The target was the bacterial tRNA-2-methylthio-N(6)-dimethylallyladenosine synthase.

Target sequence: MRRNYTVDEYRERIARIRELIPDVTLSTDIIVGFPGETEAQFMNTYRLLEEIRFDKVHVAMYSPRPGTLSARWVDDVPREEKRRRHRAIEELQERIARERNARYVGQMVEILVDGMARGRWRGRTRGNTLVFFEAPGNWKGRFVQVRITQTSPWYLLGEPVAVETPVAAGTAR

Starting minibinder sequence: MKDRMDLFIEAAVKLSGGELVFPEVVDEDDDEVVKRSKYDGNEFYFSVDKETDEITLGGFPLQIEDVPIKGLRLQFRRRR

In silico complex, binder last:
């Protein structure tokens, strides 16, 4: 049986999850501009996202899909309004992500290195936060301690302080 | 009396700590394995990324009053 949660009940449970699993990434999906969506309803969604501060929000603009029941409804939210609401959520999530990630500066994080991009090694924390660092040697597949030096809404940059030195890189000179 | 979200949270905590046992593989492709496990009389499904060991526990269906947010997805790597 599915239960309706109040905003307060939901907020409390989100806080509990983050307390008990500190490295967790929380994400959700929303659609803006669905048939009948009012500005008041949109702002309720916006305010809840401000409060919960999800790590990721996948936002889409409503689009009627042929053959679905919802395609029979009047698509009454103008396209320009859908774009405005979509952009507002993207800007909000960028701000939230920037604020949340800024707390990493100076911190040590452990990442699992999974590849390279643009001359930097790439890895992720236990909470799936993207981290890059520059260093000689082959770090792929290794757990690396990284001191974070810079942050953005989308990734962190840092310097490795791992005790492991890649053997292949050190001998290939 | 525990509600379903509270049970979901408890299962997630045990999974993150490596304590959730008897994971049955129920589906698999090149990138991930979908597993099923029981906790307190309930079945929970999660996926494990084959390259990173990232666990995704998600799609928890819920209704929030006056807000059209759908579902909740948790991602983490299990403690080694």
């Amino acid at each position: 049986m599915r239960r309706n949660y109040t905003v307060d009940e939901y907020r409390e449970r989100i806080a509990r999850i983050r307390e008990l699993i500190p490295d967790v990434t929380l994400s959700t999906d929303i659609i803006v501009g669905f048939p009948g969506e009012t500005e008041a309803q949109f702002m309720n969604t916006y305010r809840l996202l401000e409060e919960i501060r999800f790590d990721k929000v996948h936002v889409a603009m409503y689009s009627p899909r042929p053959g679905t029941l919802s395609a029979r409804w009047v698509d009454d939210v103008p396209r320009e309004e859908k774009r405005r609401r979509h952009r507002a959520i993207e800007e909000l999530q960028e701000r939230i992500a920037r604020e949340r990630n800024a707390r990493y500066v100076g911190q040590m994080v452990e990442i699992l290195v999974d590849g390279m991009a643009r001359g930097r090694w790439r890895g992720r924390t236990r909470g799936n936060t993207l981290v890059f660092f520059e260093a000689p040697g082959n770090w792929k597949g290794r757990f690396v301690q990284v001191r974070i030096t810079q942050t953005s809404p989308w990734y962190l940059l840092g310097e490795p302080v791992a005790v492991e030195t890649p053997v292949a890189a050190g001998t290939a000179r | 009396m525990k509600d379903r979200m509270d049970l979901f949270i408890e299962a997630a905590v045990k999974l993150s700590g490596g304590e959730l046992v008897f994971p049955e593989v129920v589906d698999e492709d090149d990138d991930e394995v979908v597993k099923r496990s029981k906790y307190d009389g309930n079945e929970f499904y999660f996926s494990v990324d084959k390259e990173t060991d990232e666990i995704t526990l998600g799609g928890f269906p819920l209704q929030i009053e006056d807000v059209p947010i759908k579902g909740l997805r948790l991602q983490f790597r299990r403690r080694r």

All structures were modeled, and every effect on binding should be read as a prediction, not a measurement.

Ile9Val/Val13Ile/Ile64Tyr was predicted to bind worse than the starting design, which remained the running best. The two helix swaps kept similar contacts. In the binder's loop, Ile64 had rested against target Val7 and Tyr10, whereas tyrosine also reached Tyr5, Thr6 and Leu48. Binder Glu65 lost its backbone hydrogen bond to target Tyr5, so the ring may have displaced the loop.

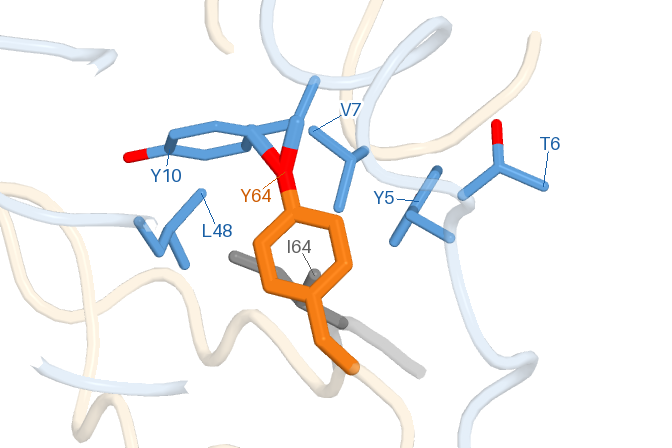
Ile64Tyr beside target Tyr5, Val7, Tyr10 and Leu48, with the old side chain gray, the new one orange and target residues blue. The close-ups each come from a single predicted structure, whose polar contacts are dashed; the text follows the consensus of the predictions, so the two can differ.

Thr52Leu/Gln63Phe/Ile69Ser was computed to be strongly unfavorable. No reliable binding arrangement emerged, leaving the new contacts unknown. Of these loop residues, Ile69 had nestled among target Thr28, Ile30 and Leu48, and a small polar serine would plausibly fill that largely nonpolar site poorly.

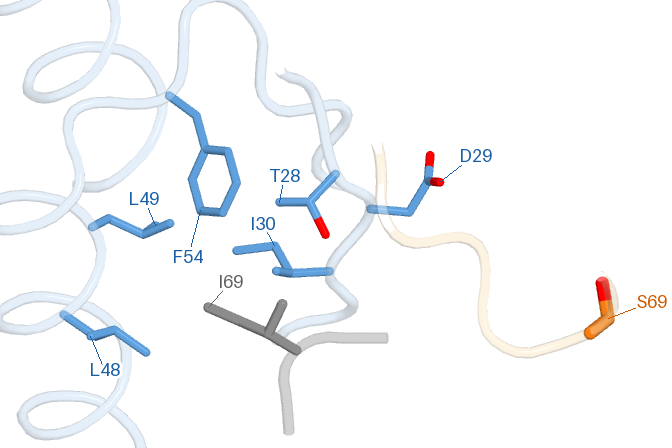
Ile69Ser, overlaid on the earlier pose, near target Thr28, Ile30 and Leu48.

Asp6Glu/Leu72Trp was predicted to destabilize the complex. Binder Glu6 preserved the helix's salt bridges to target Arg13 and Arg16. Tryptophan exchanged the leucine's contact with target Ile14 for Tyr10, Ile17 and Leu26, while other loop residues lost some packing, suggesting that the indole was too bulky.

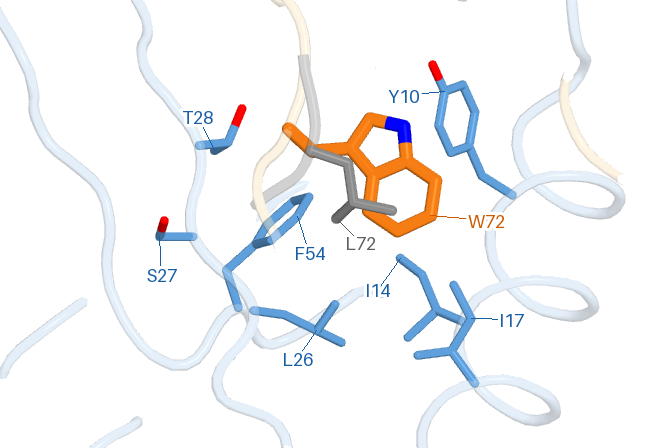
Leu72Trp among target Tyr10, Ile14, Ile17 and Leu26.

For Ile64Asp/Gln75Arg, the predicted effect was neutral. Binder Asp64 only grazed the target, and neighboring backbone bonds to target Tyr5 disappeared, perhaps offset by new loop contacts with target Val7, Gln41 and Asn44. Binder strand residue 75 still paired with target Thr25 through its backbone, an interaction open to most side chains.

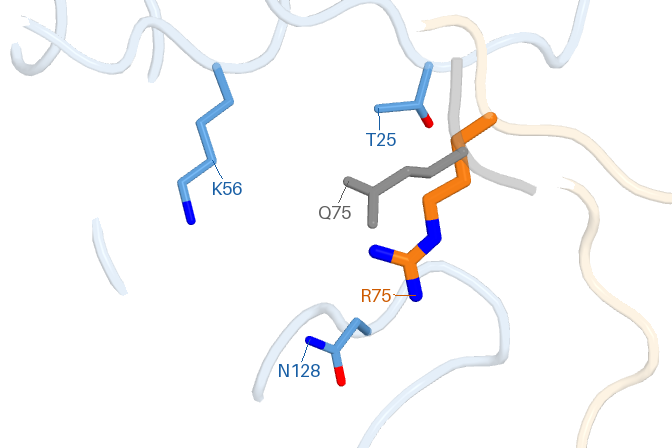
Gln75Arg near target Thr25, Lys56 and Asn128.

Leu72Asp/Arg78Glu was far inferior by the score. The variant could not be placed on the target with confidence. Binder Arg78 had only brushed target Arg126, whereas Leu72 had lain against target Ile14, so a charge at that hydrophobic contact was the likelier cause.

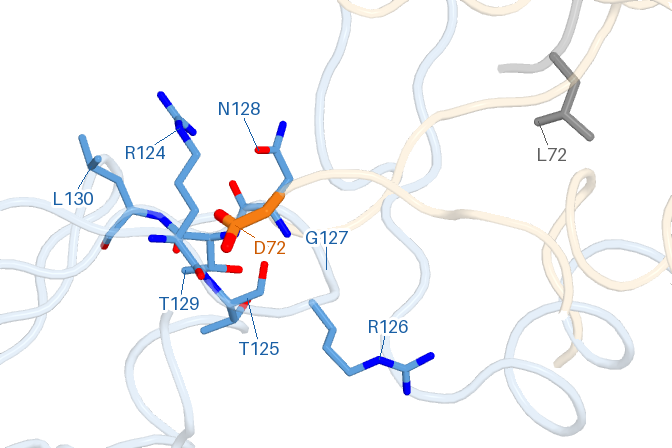
Leu72Asp, overlaid on the earlier pose, with target Arg124, Arg126 and Asn128.

Glu65Ser/Arg73His/Leu74Met was predicted to bind about as well as the running best. Backbone bonds to target Tyr5 and Ser27 survived, and binder His73 replaced the salt bridge to target Asp29 with a hydrogen bond. Methionine, nonpolar like the strand leucine it replaced, covered the same target Ile17, Val24 and Leu26.

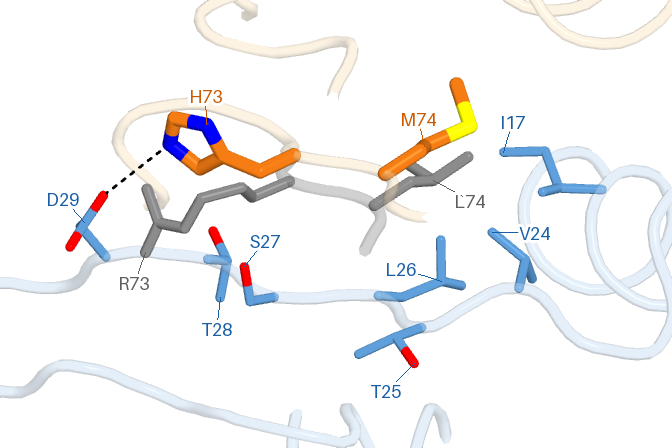
Arg73His and Leu74Met with target Ile17, Val24, Leu26, Ser27 and Asp29.

Val13Met/Arg73Met was computed to be neutral. In the binder's helix, Met13 retained contact with target Leu20 but not Ile21. Binder Met73 gave up the side-chain bonds to target Ser27, Asp29 and His58 yet kept its backbone pairing with Ser27, implying that the main chain mattered more here than the charge.

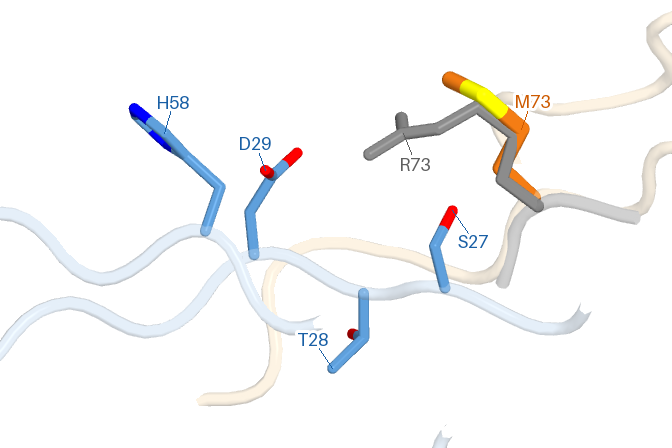
Arg73Met near target Ser27, Asp29 and His58.

Ala12Lys/Glu65Ser was predicted to destabilize the complex severely. No dependable pose was found. Because Glu65Ser had been tolerated in an earlier combination, suspicion fell on the helix swap, which put a long, charged lysine where alanine had just reached the nonpolar target Ile21.

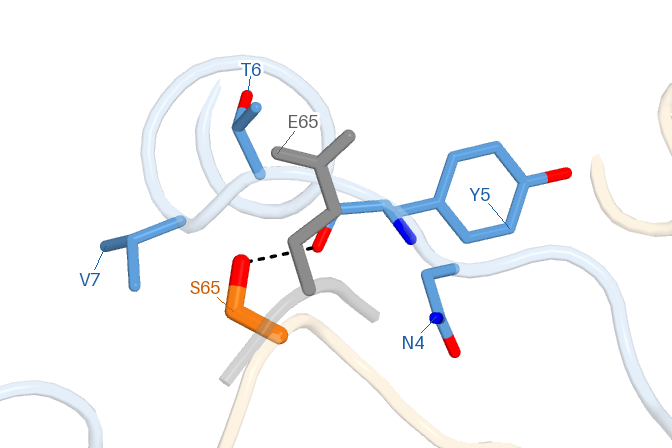
Glu65Ser beside target Asn4, Tyr5, Thr6 and Val7.

By the score, Asp6Thr/Glu65Asp was level with the running best. Binder Thr6 lost the salt bridges to target Arg13 and Arg16, while Asp65 kept the backbone bond to target Tyr5. Those ion pairs therefore seemed dispensable, as is common where water competes for charged groups.

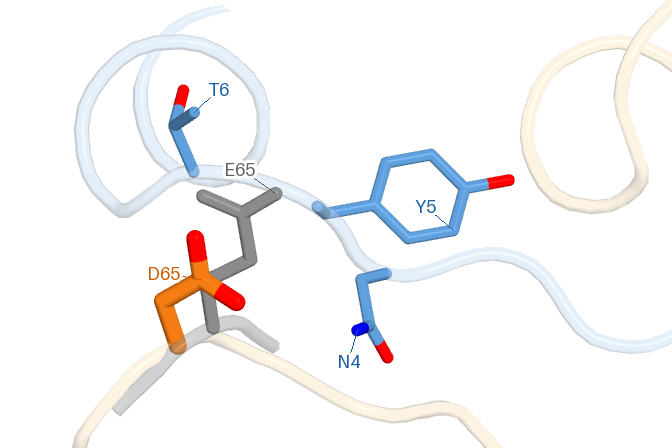
Glu65Asp beside target Asn4, Tyr5 and Thr6.

Leu72Glu/Gln75Ala was predicted to be highly deleterious. Its placement on the target was uncertain. Binder position 75 had bonded through its backbone and had accepted arginine, so the result again pointed to an acid replacing the leucine that met target Ile14.

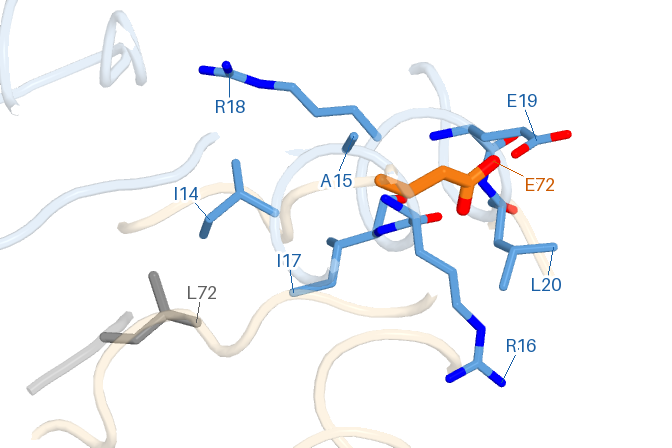
Leu72Glu, overlaid on the earlier pose, with target Ile14, Ile17 and Arg18.

Asp66Gly/Leu74Ser was predicted to bind much worse. Binder Leu74 had covered target Ile17, Val24 and Leu26, a patch that serine scarcely reached. Since methionine had been tolerated, lost hydrophobic packing was a reasonable explanation, although glycine, replacing an aspartate in faint contact with target Asn44, might also have loosened the loop.

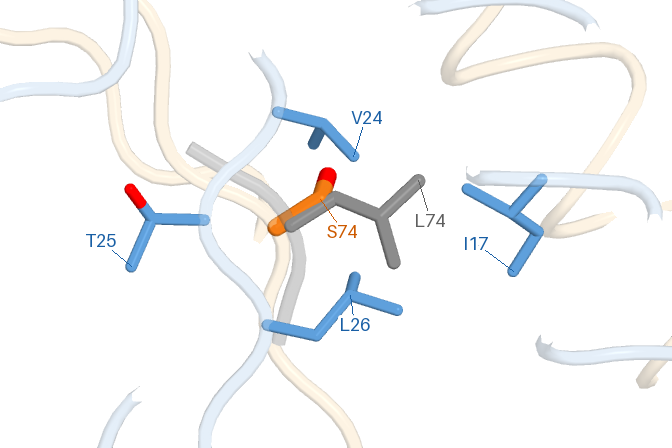
Leu74Ser facing target Ile17, Val24 and Leu26.

Ile9Asp/Glu54Asn was computed to be unfavorable. Binder Asn54 kept the hydrogen bond to target Asn128, and Asp9 stayed against target Arg13 and Ile17, adding a salt bridge to the arginine. However, binder Asp3 lost its own bridge to that arginine, and Met5 lost a bond to target Tyr5 and packing against Tyr10. The new acid may have competed with Asp3 while setting a charge against a nonpolar surface.

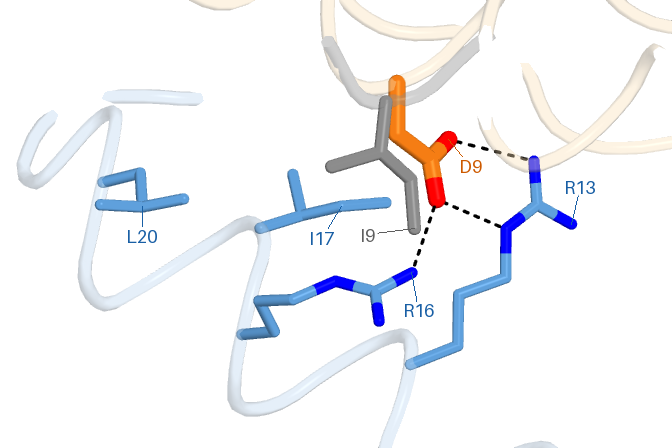
Ile9Asp among target Arg13, Arg16, Ile17 and Leu20.

Glu10Ser/Gly71Trp/Arg77Glu was markedly inferior by the score. Binder position 10 made no lasting target contact, and Trp71 kept the backbone bond to target Thr28. Binder Glu77 formed a salt bridge with target Arg126 but abandoned Leu112, Arg124 and Thr125. The binder shifted on the target, and either the added bulk or the reversed charge could have been responsible.

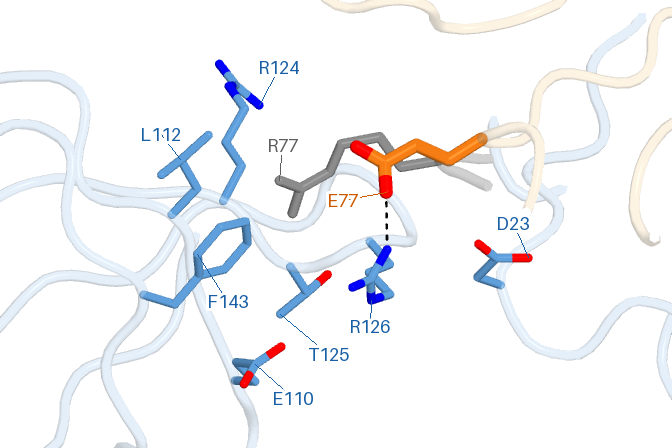
Arg77Glu near target Leu112, Arg124, Thr125 and Arg126.

Lys70His/Arg77Pro was predicted to stabilize the complex and became the running best. Binder Lys70 had hardly engaged the target, whereas histidine paired its backbone with target Asp29 and lay against Asp29, Ile30 and Ile31. Proline gave up the old arginine's hydrogen bonds and rested on target Asp23 and Arg126. Longer backbone pairing and a stiffer loop may both have helped, but neither swap was tested alone.

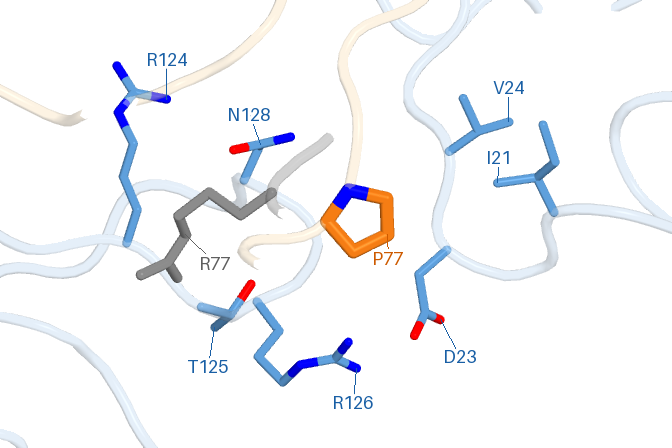
Arg77Pro near target Asp23, Val24 and Arg126.

On this new background, Ile64Val/Gln75Asn was predicted to be neutral. Valine reached the same target Val7, Tyr10 and Leu48 as isoleucine, and asparagine maintained the backbone pairing with target Thr25. Both sites apparently accepted a shorter side chain of similar chemistry.

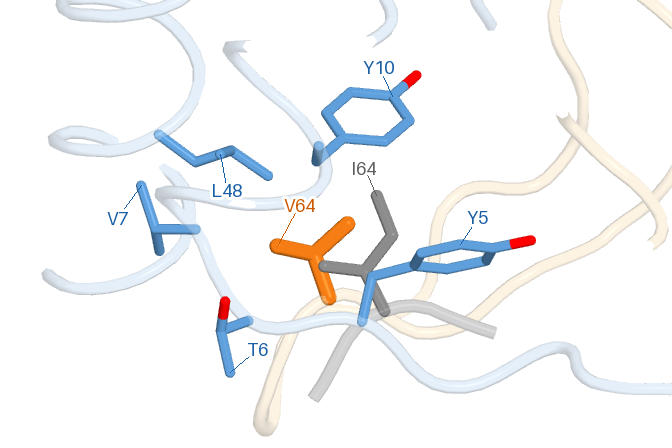
Ile64Val among target Val7, Tyr10 and Leu48.

Arg4Gln/Gln63Lys/Gly71Ser left predicted binding essentially unchanged. Binder position 4 stayed marginal, and position 63 moved its packing from target Arg2 to Asn4. Binder Ser71 added hydrogen bonds to target Asp29, but His70 lost its hold on target Asp29 and Ile31, so gains and losses may have canceled.

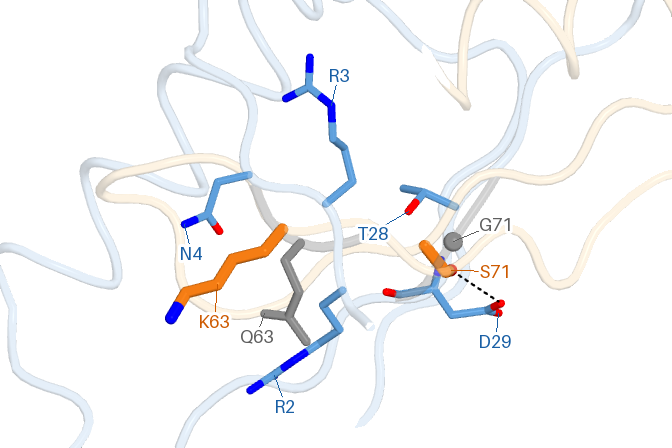
Gln63Lys and Gly71Ser with target Arg2, Asn4, Thr28 and Asp29.

Gly58Phe/Gln63Lys/Pro68Ser was computed to be favorable and was carried forward as the running best. Binder Pro68 had simply leaned on target Phe34 and Thr45. Serine, which unlike proline can donate hydrogen bonds, kept the Phe34 contact and bonded to Thr45 and the backbone of target Ile31. Binder Lys63 met target Asn4, as in the preceding neutral variant, and strand residue Phe58 had no consistent target contact. Serine was thus the most plausible contributor, although an effect of Phe58 on the binder's fold could not be excluded.

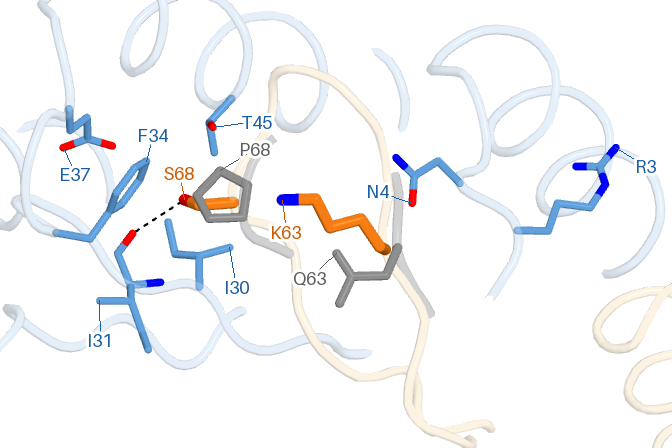
Pro68Ser and Gln63Lys with target Asn4, Ile31, Phe34 and Thr45.

Arg4Phe/Ile64Tyr was predicted to bind far worse than that running best. Binder Phe4 gained contact with target Arg2, while Tyr64 kept target Tyr10 but exchanged Val7 for Tyr5. These modest changes did not explain so large a loss, though tyrosine at binder position 64 had now appeared in two unfavorable variants.

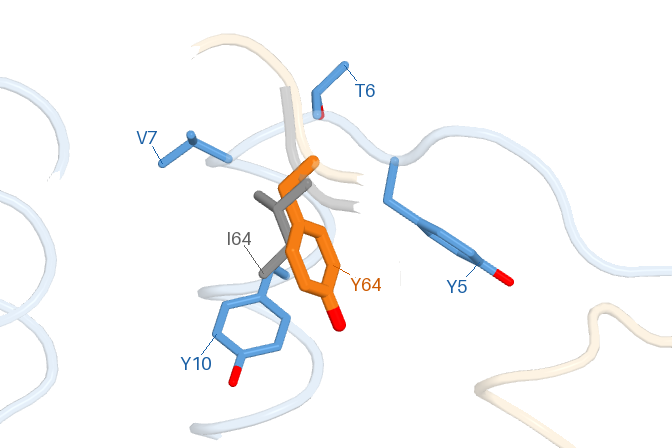
Ile64Tyr beside target Tyr5, Thr6, Val7 and Tyr10.

The best design overall carried Gly58Phe/Gln63Lys/Pro68Ser/Lys70His/Arg77Pro. It was predicted to bind far better than the start, with a confidently modeled interface.

Final sequence: MKDRMDLFIEAAVKLSGGELVFPEVVDEDDDEVVKRSKYDGNEFYFSVDKETDEITLFGFPLKIEDVSIHGLRLQFPRRR

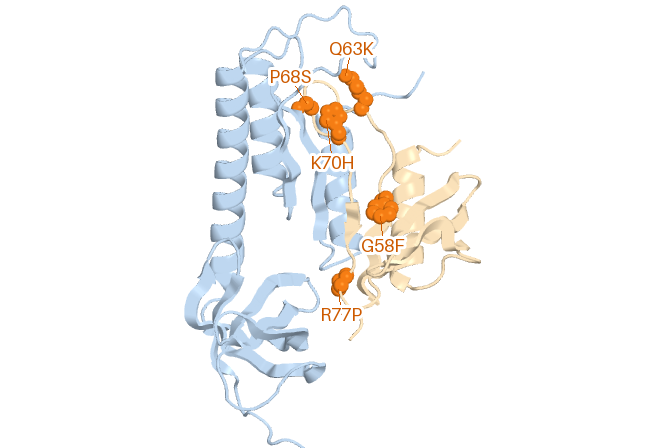
The final complex, with the target pale blue, the binder pale orange and side chains differing from the start as orange spheres.

Taken together, the predictions favored hydrophobic anchors joined by backbone hydrogen bonds. Binder Ile69 sat against target Thr28, Ile30, Leu48 and Leu49, Leu72 against target Ile14, and Leu74 against target Ile17, Val24 and Leu26. From the binder's helix, Ile9 and Val13 covered target Ile17, Leu20 and Ile21. Medium-sized nonpolar side chains appeared to suit all these sites. Binder positions 63, 65, 73 and 75 paired through their backbones with target Tyr5, Ser27 and Thr25 and accepted varied side chains.

The favored combinations added a small hydrogen-bonding residue at binder position 68, histidine at 70 and proline at 77, with binder Arg78 ultimately engaging target Leu112, Arg124 and Arg126. Although swaps were always tested in groups, the predictions argued against acids at binder positions 9, 72 and possibly 77, serine at 69 or 74, lysine at 12, and large aromatic rings at 64, 72 and possibly 71.